Antibody Fv mutants against a bacterial plasmid stabilization protein

Target, plasmid stabilization protein: MTDSAEQDLVDIWCFIAQDNRRAASKLIREIEGRFATVQAHPEIGPRRERLAPGLRAHFHRDYVLYYLFTDEEVIIVRVVHGARDVRALTFDEGTQ

Starting Fv (chains H: and L:, each numbered sequentially; target residues carry no prefix): VH: EVQLVQSGAEVKKPGESLKISCKGSGYNVADYRLGWVRQMPGKGLEWMGIIRMSHGFSRYSPSFQGQVTISADKSITTAYLQWSSLKASDTAMYYCAREGSFLQPKNNQLWGQGTLVTVSS VL: DIVMTQTPLSSPVTLGQPASISCRSSQSLPEFLGRRFLSWLQQRPGQPPRLLIYEASNRASGVPDRFSGSGAGTDFTLKISRVEAEDVGVYYCMQNLQLPYTFGGGTKVEIK

The predicted pose of the binder on its target:
Amino acid sequence: MTDSAEQDLVDIWCFIAQDNRRAASKLIREIEGRFATVQAHPEIGPRRERLAPGLRAHFHRDYVLYYLFTDEEVIIVRVVHGARDVRALTFDEGTQ
Amino acid sequence: EVQLVQSGAEVKKPGESLKISCKGSGYNVADYRLGWVRQMPGKGLEWMGIIRMSHGFSRYSPSFQGQVTISADKSITTAYLQWSSLKASDTAMYYCAREGSFLQPKNNQLWGQGTLVTVSS
Amino acid sequence: DIVMTQTPLSSPVTLGQPASISCRSSQSLPEFLGRRFLSWLQQRPGQPPRLLIYEASNRASGVPDRFSGSGAGTDFTLKISRVEAEDVGVYYCMQNLQLPYTFGGGTKVEIK
């Protein structure tokens, strides 16, 4: 995961936990469970090339997991609510 | 022993480039993040940015975005802080610091010894 | 950005007496998964910072029990129950909950 993706998880948890800590923690565990699915089948997510080169999306409930992958690893770069304007998203910078 | 060892002090002129390093040892570098912190002479600490050693993606403080480059070479367990064109105002002590992730427990923070960068005409 | 405000700026203390340092954040630092993301650092003269307290109240390895941390939300406190000569230096609070991470302005502890 990138630092922005971890920050996204913190933000999601804190928002929901204002009303229901159990629901917040359950959602975070479910989203983390989706990482294993993406890792096993990284090619399954739809391409989102218009947002960033090589970017793919995976959906869970109202949330979108944006990720990149190589032959050796999968990198979760953002986790956002599906109603959010994705054109305003920023992504962490990679080494060349 | 777990440690962060930084490159030595640098004396430079304005406009020159510079790349300083921070090498981690004694732990699994891929499990941690490395942050860079500036301390100007007689001043407090300023967080500059952070890099995740496993994949080399970085995030910057807005005050430092576009001013420096943070990078890593995982094969030698080393992170870098780099300027393309130094200014006299870049004169400071620079620290690297190891950070854990939000999802991992506890007191994983560790600091390097610092690298003094002096930029003067 | 979350602004961290420390008081006092300077704390001259007689050896063996207590010291107390306050850190206030510009917005609440809520817990994440039951963890508080507020740390205290010590920087002795001429040395790099070192971690004293993590998660607001937990002492880092090798830190004497005369150091204690407390607080939640916007108000956090570091206490030294009996100041020793080796405690001279500058103390910083740091939040690492929200990017960019930020430090307090520092509190200088010195022996009078």

Structures and binding effects alike were evaluated by computer modelling, not measured.

With L:glutamine 98 changed to arginine in CDR-L3, the Fv was predicted to bind the target far more tightly. L:Gln98 had only grazed Gln7 and Asp11, whereas the longer, positively charged arginine formed a salt bridge with Asp11 on a target helix. CDR-L1 also gained contacts, L:Pro30 with Trp13 and L:Phe32 with Leu9 and Ile28. The L:Glu31 salt bridge to Arg21, the H:Phe102 backbone hydrogen bond to Glu6 and the H:His55 packing against Met1 were lost. The new charge pair and nonpolar contacts apparently outweighed those losses, and this mutant became the incumbent.

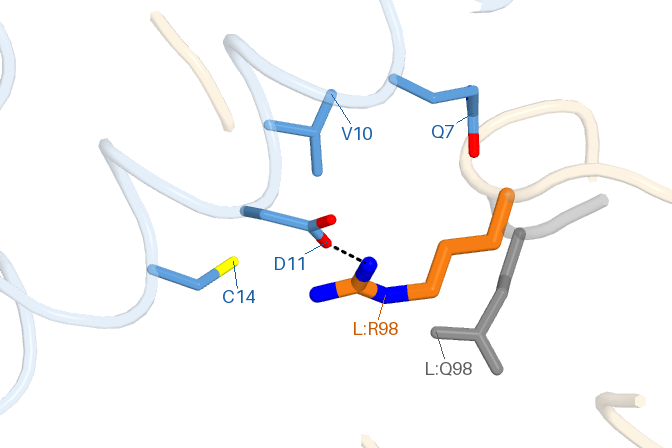
L:glutamine 98 (gray) to arginine (orange), with target Gln7, Val10, Asp11 and Cys14 in blue. Each close-up shows one of several predicted models, with close polar atoms joined by dashes; a bond that most other predictions lack is treated as absent in the text.

For H:arginine 52 to serine in CDR-H2, predicted binding was far weaker than that of the incumbent. H:Arg52 had formed salt bridges with Asp3 and Glu6, lain against Met1 and hydrogen-bonded to its backbone. The mutant could not be placed reliably on the target, so its contacts were unknown. A short, neutral serine was presumably unable to span this acidic patch, and the arginine stayed.

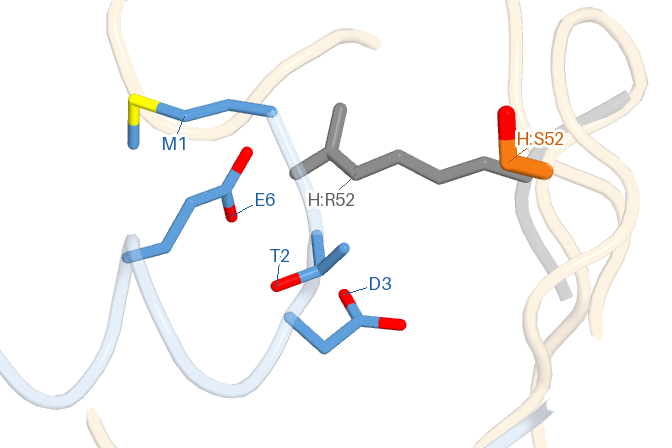
H:arginine 52 to serine, with target Met1, Thr2, Asp3 and Glu6.

Relative to the incumbent, H:histidine 55 to methionine in CDR-H2 was predicted to strongly disfavor complex formation. The histidine had hydrogen-bonded to the Met1 backbone while resting against Thr2 and Ile75. Methionine touched Met1 and Ile75 but gave up the hydrogen bond and the Thr2 contact, and the backbone bond between H:Ser58 and Glu93 also disappeared. Nonpolar contact seemed a poor substitute for a ring that could both pack and hydrogen-bond.

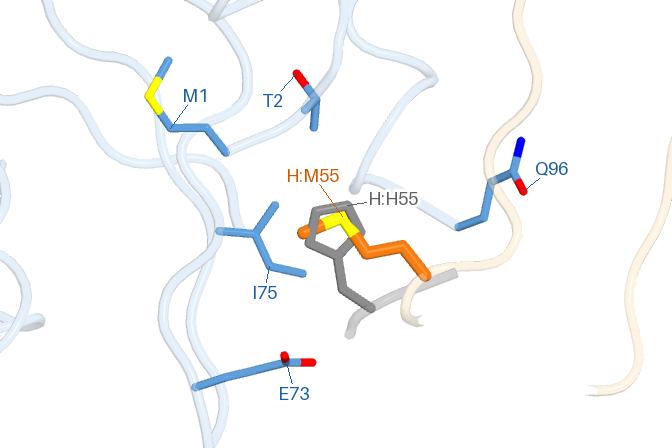
H:histidine 55 to methionine, with target Met1, Thr2, Glu73, Ile75 and Gln96.

According to the prediction, the L:glycine 34 to aspartate mutant bound better than the incumbent. This CDR-L1 glycine had made no lasting contact with the target, and the added carboxylate formed a salt bridge with Arg21. L:Glu31 regained its own bridge to that arginine, L:Pro30 exchanged Trp13 for Cys14, and H:Ser58 lost its backbone bond to Glu93. Placing acidic groups around Arg21 was the likely source of the gain. The mutation was carried forward alongside L:Arg98.

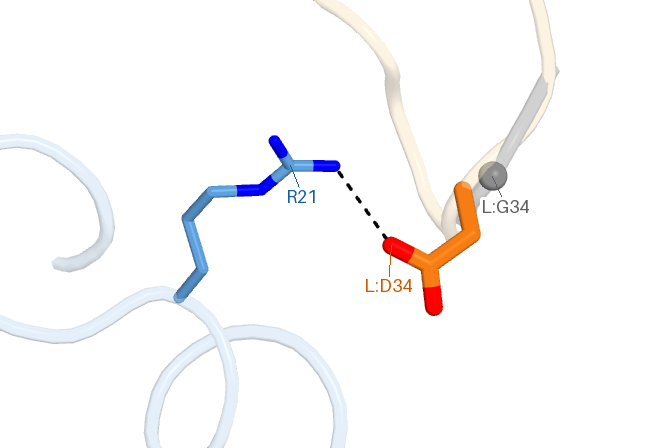
L:glycine 34 to aspartate, with target Arg21.

The next mutation was L:leucine 33 to aspartate, also in CDR-L1, and the predicted outcome was a decline in binding. Leucine had covered Ser25, Ile28 and Arg29 along a target helix. Aspartate traded that coverage for a salt bridge with Arg29, while L:Pro30 left Cys14 and L:Glu31 lost its bridge to Arg21. New CDR-H3 contacts with Met1 and Glu6 did not compensate. This spot appeared to need nonpolar surface more than a complementary charge, and leucine was kept.

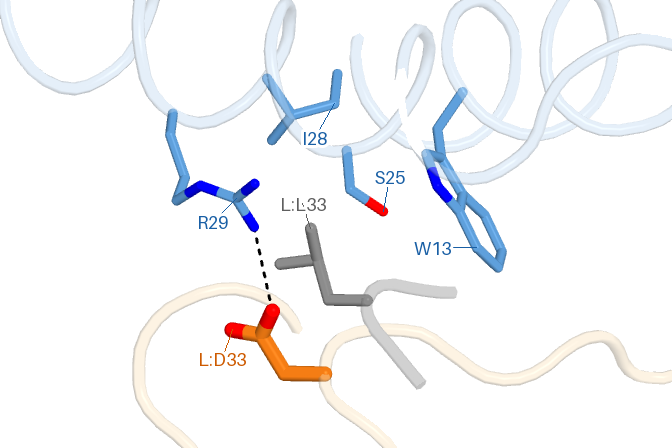
L:leucine 33 to aspartate, with target Trp13, Ser25, Ile28 and Arg29.

With H:serine 58 changed to tyrosine in CDR-H2, the Fv was predicted to bind about as before. Serine had only brushed Glu93 and Gly94 in the target's C-terminal tail. Tyrosine lay along Glu93, Gly94 and Thr95 and hydrogen-bonded to Glu93, including backbone to backbone. Its neighbors gained tail contacts too, but H:Arg59 lost its salt bridge and packing with Glu93. The gains and losses may have cancelled, and the incumbent stood.

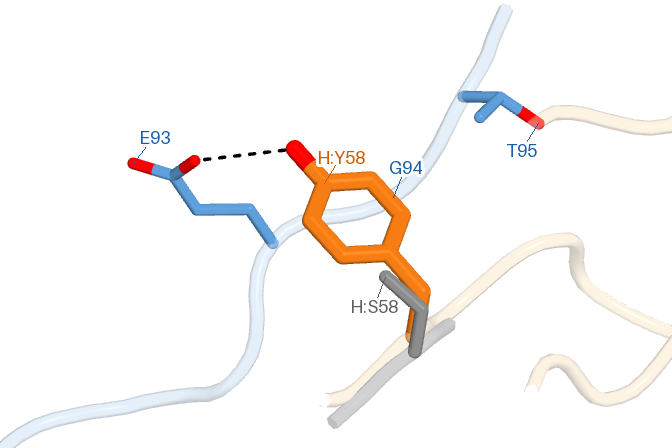
H:serine 58 to tyrosine, with target Glu93, Gly94 and Thr95.

For L:glutamate 31 to aspartate in CDR-L1, computed binding was on par with that of the incumbent. The shorter side chain still formed the salt bridge with Arg21, and no other contact changed. Either acid apparently had enough reach, and glutamate was retained.

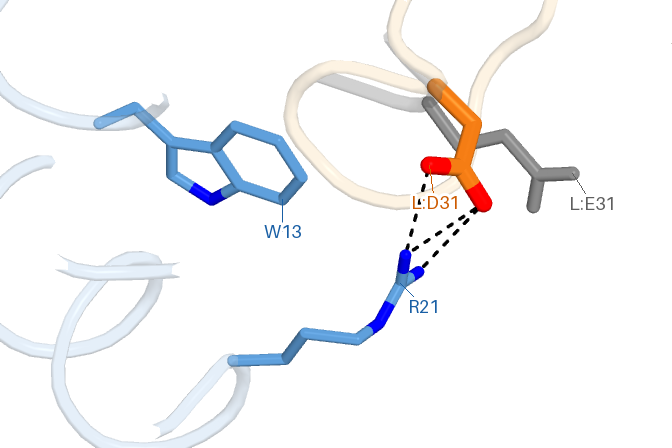
L:glutamate 31 to aspartate, with target Trp13 and Arg21.

Compared with the incumbent, L:phenylalanine 32 to tyrosine in CDR-L1 was predicted to leave complex formation essentially unaffected. Both rings sat against the hydrophobic patch of Leu9, Val10, Trp13 and Ile28, and the added hydroxyl found no hydrogen-bond partner on the target. L:Glu31 gained a backbone bond to Arg21, while H:Leu103 lost contact with Leu9 and L:Leu33 with Arg29. The shared aromatic ring probably did the work, and phenylalanine stayed.

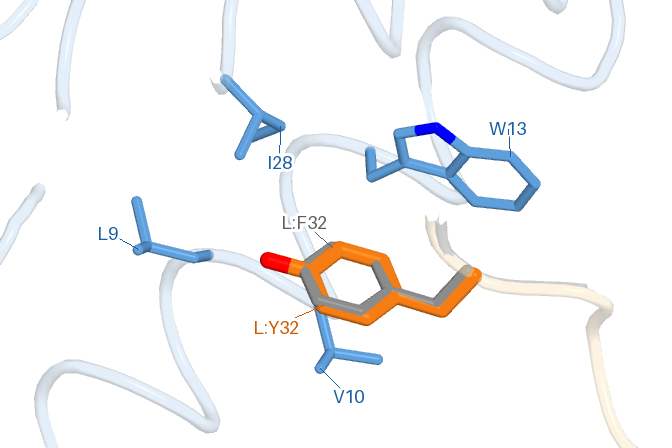
L:phenylalanine 32 to tyrosine, with target Leu9, Val10, Trp13 and Ile28.

In the prediction, the L:leucine 97 to phenylalanine mutant bound far worse than the incumbent. This CDR-L3 leucine had rested on Val10, with its backbone hydrogen-bonded to Gln7. Phenylalanine kept both interactions and also reached Cys14. L:Pro30 moved from Cys14 to Trp13, H:Arg59 lost its hold on Glu93, and H:Phe57 picked up Gly94. These shifts did not readily explain so large a drop, although the bigger ring may have crowded the neighboring CDR-L1.

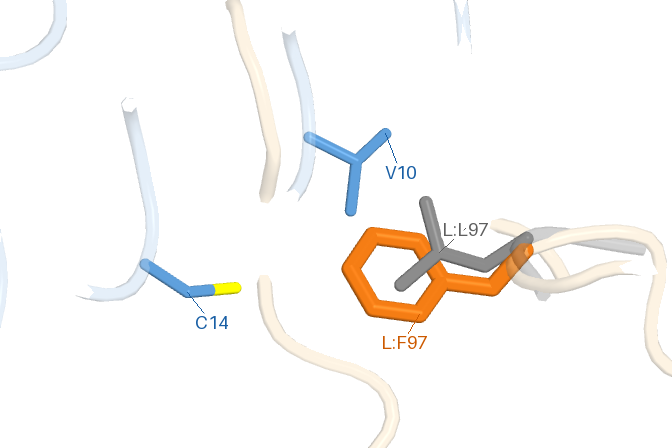
L:leucine 97 to phenylalanine, with target Val10 and Cys14.

Another mutant changed H:histidine 55 to leucine, and the computed result was a decline in binding. Leucine preserved the contacts with Thr2 and Ile75, but its side chain could not hydrogen-bond to the Met1 backbone. Elsewhere H:Arg59 gained contact with Asp3 and H:Leu103 lost Leu9. Methionine had forfeited the same hydrogen bond, which suggested that histidine's polar ring mattered even when the packing was reproduced.

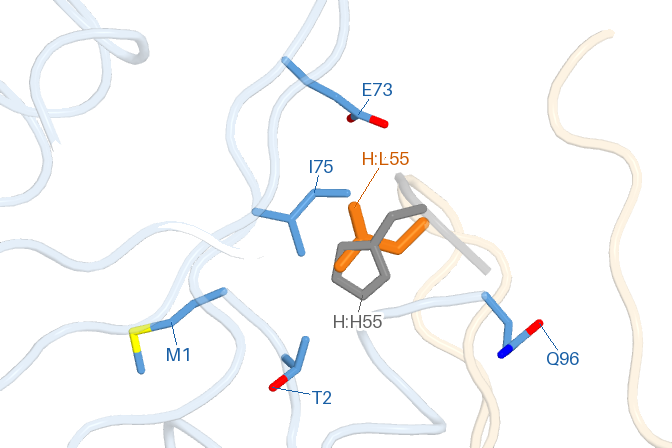
H:histidine 55 to leucine, with target Met1, Thr2, Glu73, Ile75 and Gln96.

With L:leucine 97 changed to histidine, the Fv was predicted to bind far more loosely. Histidine made only marginal contact with Val10, and the backbone hydrogen bonds to Gln7 were lost both here and at L:Leu99. A new backbone bond from L:Glu31 to Arg21 did not make up for this. The polar ring likely suited the valine poorly and unsettled the fit of CDR-L3 against the helix.

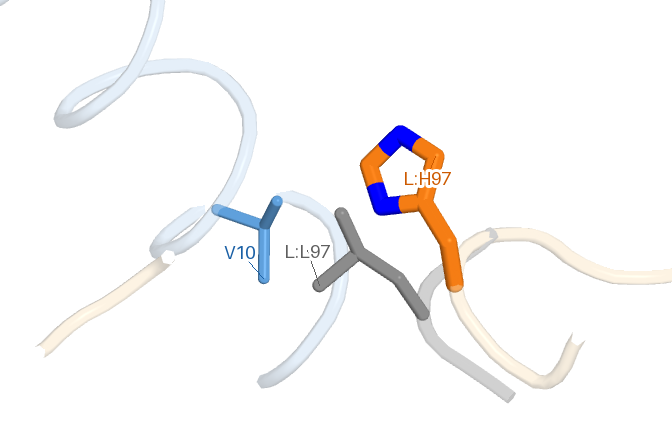
L:leucine 97 to histidine, with target Val10.

For H:arginine 59 to lysine in CDR-H2, predicted binding was about level with that of the incumbent. Lysine kept the hydrogen bond to Ser4 but dropped the arginine's salt bridge and packing with Glu93. This implied that the Glu93 contact was worth little, and that its loss was unlikely to explain the L:Phe97 result. Arginine remained in place.

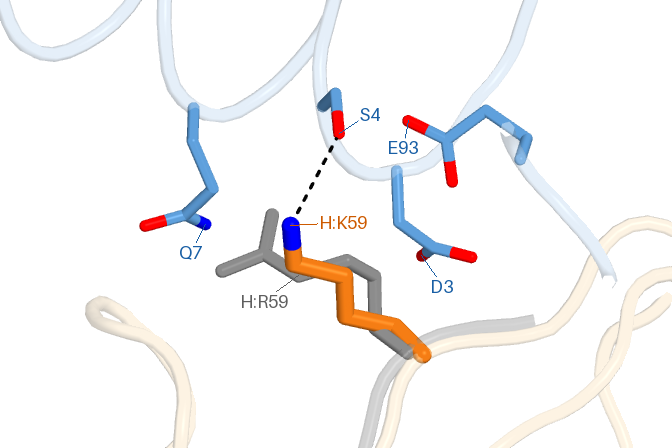
H:arginine 59 to lysine, with target Asp3, Ser4, Gln7 and Glu93.

Relative to the incumbent, H:serine 54 to methionine in CDR-H2 seemed to leave modelled complex formation unchanged. Both side chains merely skimmed Glu73. A salt bridge appeared between H:Lys74 and Glu72, while H:Arg59 let go of Glu93. A longer nonpolar side chain apparently found little to grip at this edge of the interface, and the mutation was not kept.

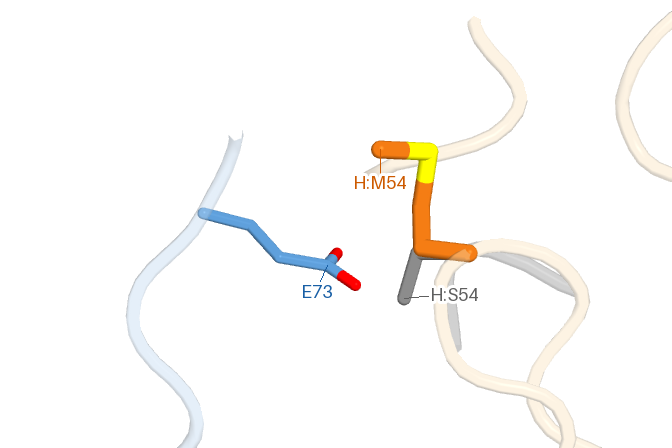
H:serine 54 to methionine, with target Glu73.

According to the prediction, the L:leucine 97 to aspartate mutant bound far worse than the incumbent. No dependable bound arrangement emerged, so the fate of leucine's contacts with Val10 and Gln7 could not be read. Burying a carboxylate against valine would be expected to be costly. Taken with the phenylalanine and histidine mutants, this pointed to a site that needed both the nonpolar character and the shape of leucine.

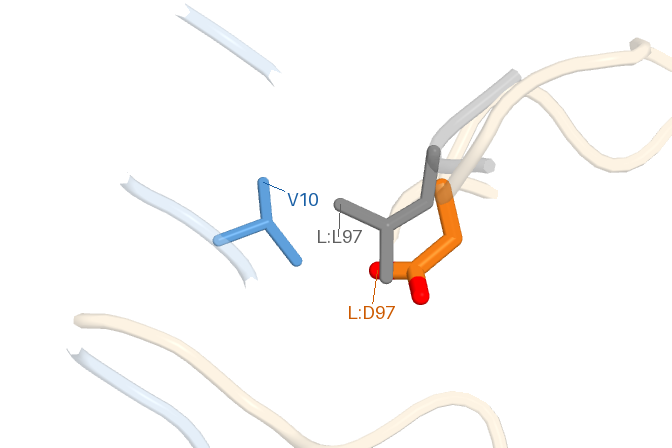
L:leucine 97 to aspartate, overlaid on the incumbent's pose, with target Val10.

The mutation H:serine 58 to glutamine came next, and the predicted outcome was no real change in binding. Like serine, glutamine made only glancing contact with the tail, now from Glu93 through Gln96, and H:Phe57 gained contact with Gly94. Since tyrosine had also been neutral, side-chain identity appeared to matter little here. Serine was retained.

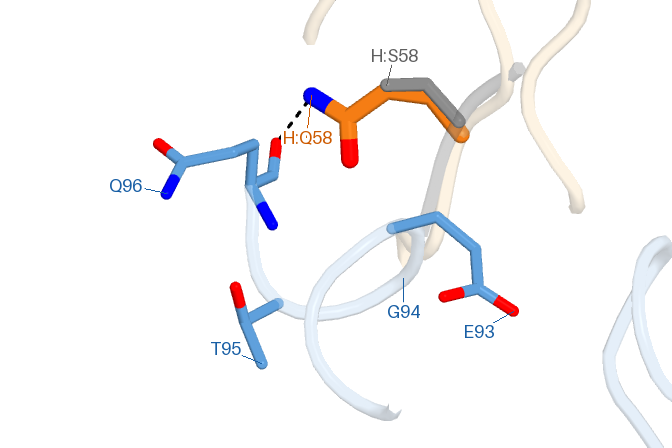
H:serine 58 to glutamine, with target Glu93, Gly94, Thr95 and Gln96.

With H:arginine 33 changed to histidine in CDR-H1, the Fv was predicted to bind more loosely. The arginine's salt bridge with Asp3 gave way to a hydrogen bond. H:Ile50 gained contact with Asp3, while H:Leu103 lost Leu9 and L:Leu33 lost Arg29. Histidine, shorter and mostly uncharged at neutral pH, was probably a weaker partner for the carboxylate, and the incumbent stood.

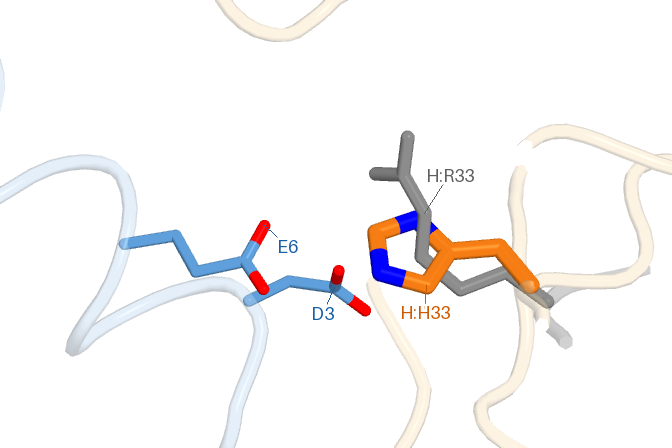
H:arginine 33 to histidine, with target Asp3 and Glu6.

For H:phenylalanine 102 to isoleucine in CDR-H3, predicted binding was stronger than that of the incumbent. Phenylalanine had leaned on Glu6 and Val10. Isoleucine gave up Val10 but stayed against Glu6 and restored the backbone hydrogen bond to it seen in the starting Fv. H:Leu103 also gained contact with Glu6, and L:Glu31 added packing against Arg21. The smaller side chain may have let the loop settle closer to the helix. This mutant became the incumbent.

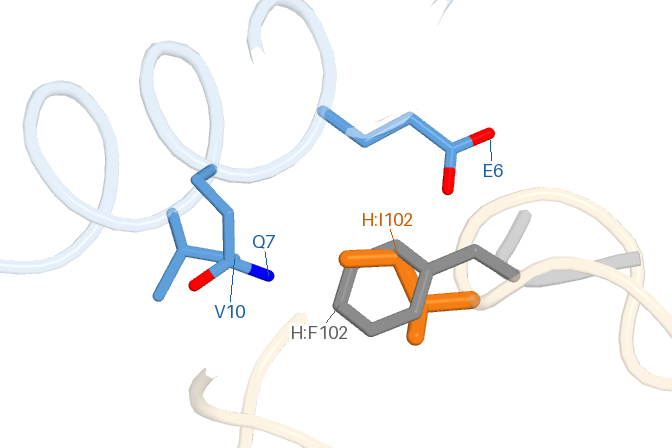
H:phenylalanine 102 to isoleucine, with target Glu6, Gln7 and Val10.

Against that incumbent, H:arginine 33 to isoleucine was predicted to disfavor complex formation. Isoleucine scarcely reached Asp3 and could form no salt bridge. H:Arg52 also lost its packing against Thr2 and Asp3, and L:Glu31 its packing against Arg21, although L:Arg98 gained contact with Val10. As with histidine, removing the positive charge beside Asp3 was the likely cost, and arginine stayed.

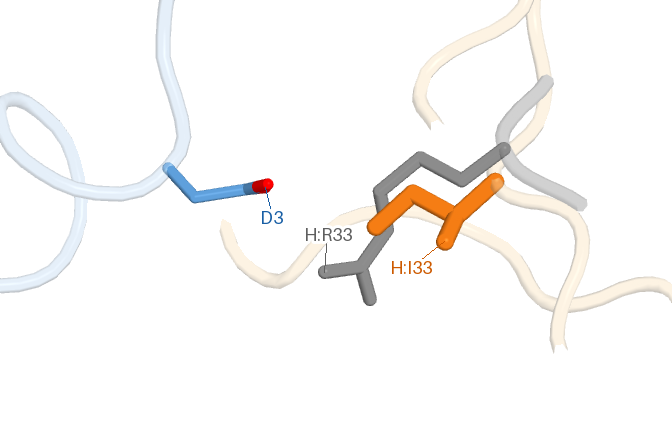
H:arginine 33 to isoleucine, with target Asp3.

The best design overall combined L:glutamine 98 to arginine, L:glycine 34 to aspartate and H:phenylalanine 102 to isoleucine. It was predicted to bind far better than the starting Fv, and its interface was modelled with confidence.

Final Fv: VH: EVQLVQSGAEVKKPGESLKISCKGSGYNVADYRLGWVRQMPGKGLEWMGIIRMSHGFSRYSPSFQGQVTISADKSITTAYLQWSSLKASDTAMYYCAREGSILQPKNNQLWGQGTLVTVSS VL: DIVMTQTPLSSPVTLGQPASISCRSSQSLPEFLDRRFLSWLQQRPGQPPRLLIYEASNRASGVPDRFSGSGAGTDFTLKISRVEAEDVGVYYCMQNLRLPYTFGGGTKVEIK

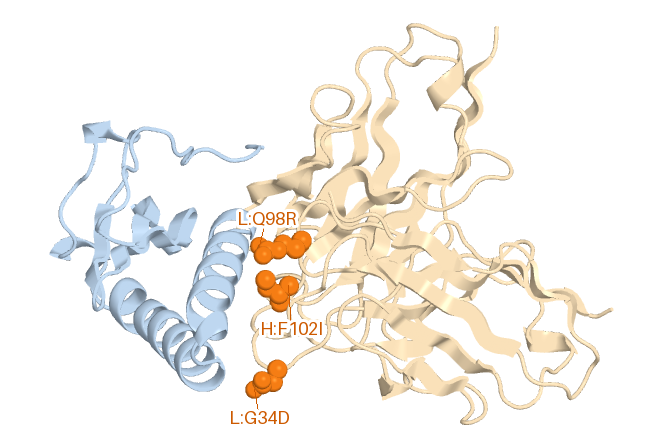
The whole final complex, with the target in pale blue, the Fv in pale orange and the side chains of L:Arg98, L:Asp34 and H:Ile102 as orange spheres.

Overall, the predictions favored a binder that matched the charges on the target's helices. That meant H:Arg33 and H:Arg52 at the acidic patch of Asp3 and Glu6, L:Arg98 opposite Asp11, and L:Asp34 with either acid at L:31 facing Arg21. The nonpolar surfaces were best served by L:Leu97 on Val10, an aromatic ring at L:32 on Leu9, Val10, Trp13 and Ile28, and L:Leu33 beside Ile28. Hydrogen bonds involving the backbone also seemed to matter, with H:His55 bonded to Met1, H:Ile102 to Glu6 and CDR-L3 to Gln7.

The predictions disfavored removing the positive charges near Asp3, replacing H:His55 with a nonpolar side chain, trading L:Leu33 for an acid, and putting a ring or an acid at L:97. The mutations tried at H:54, H:58 and H:59, near Glu73 and the C-terminal tail, made little predicted difference even when they added contacts.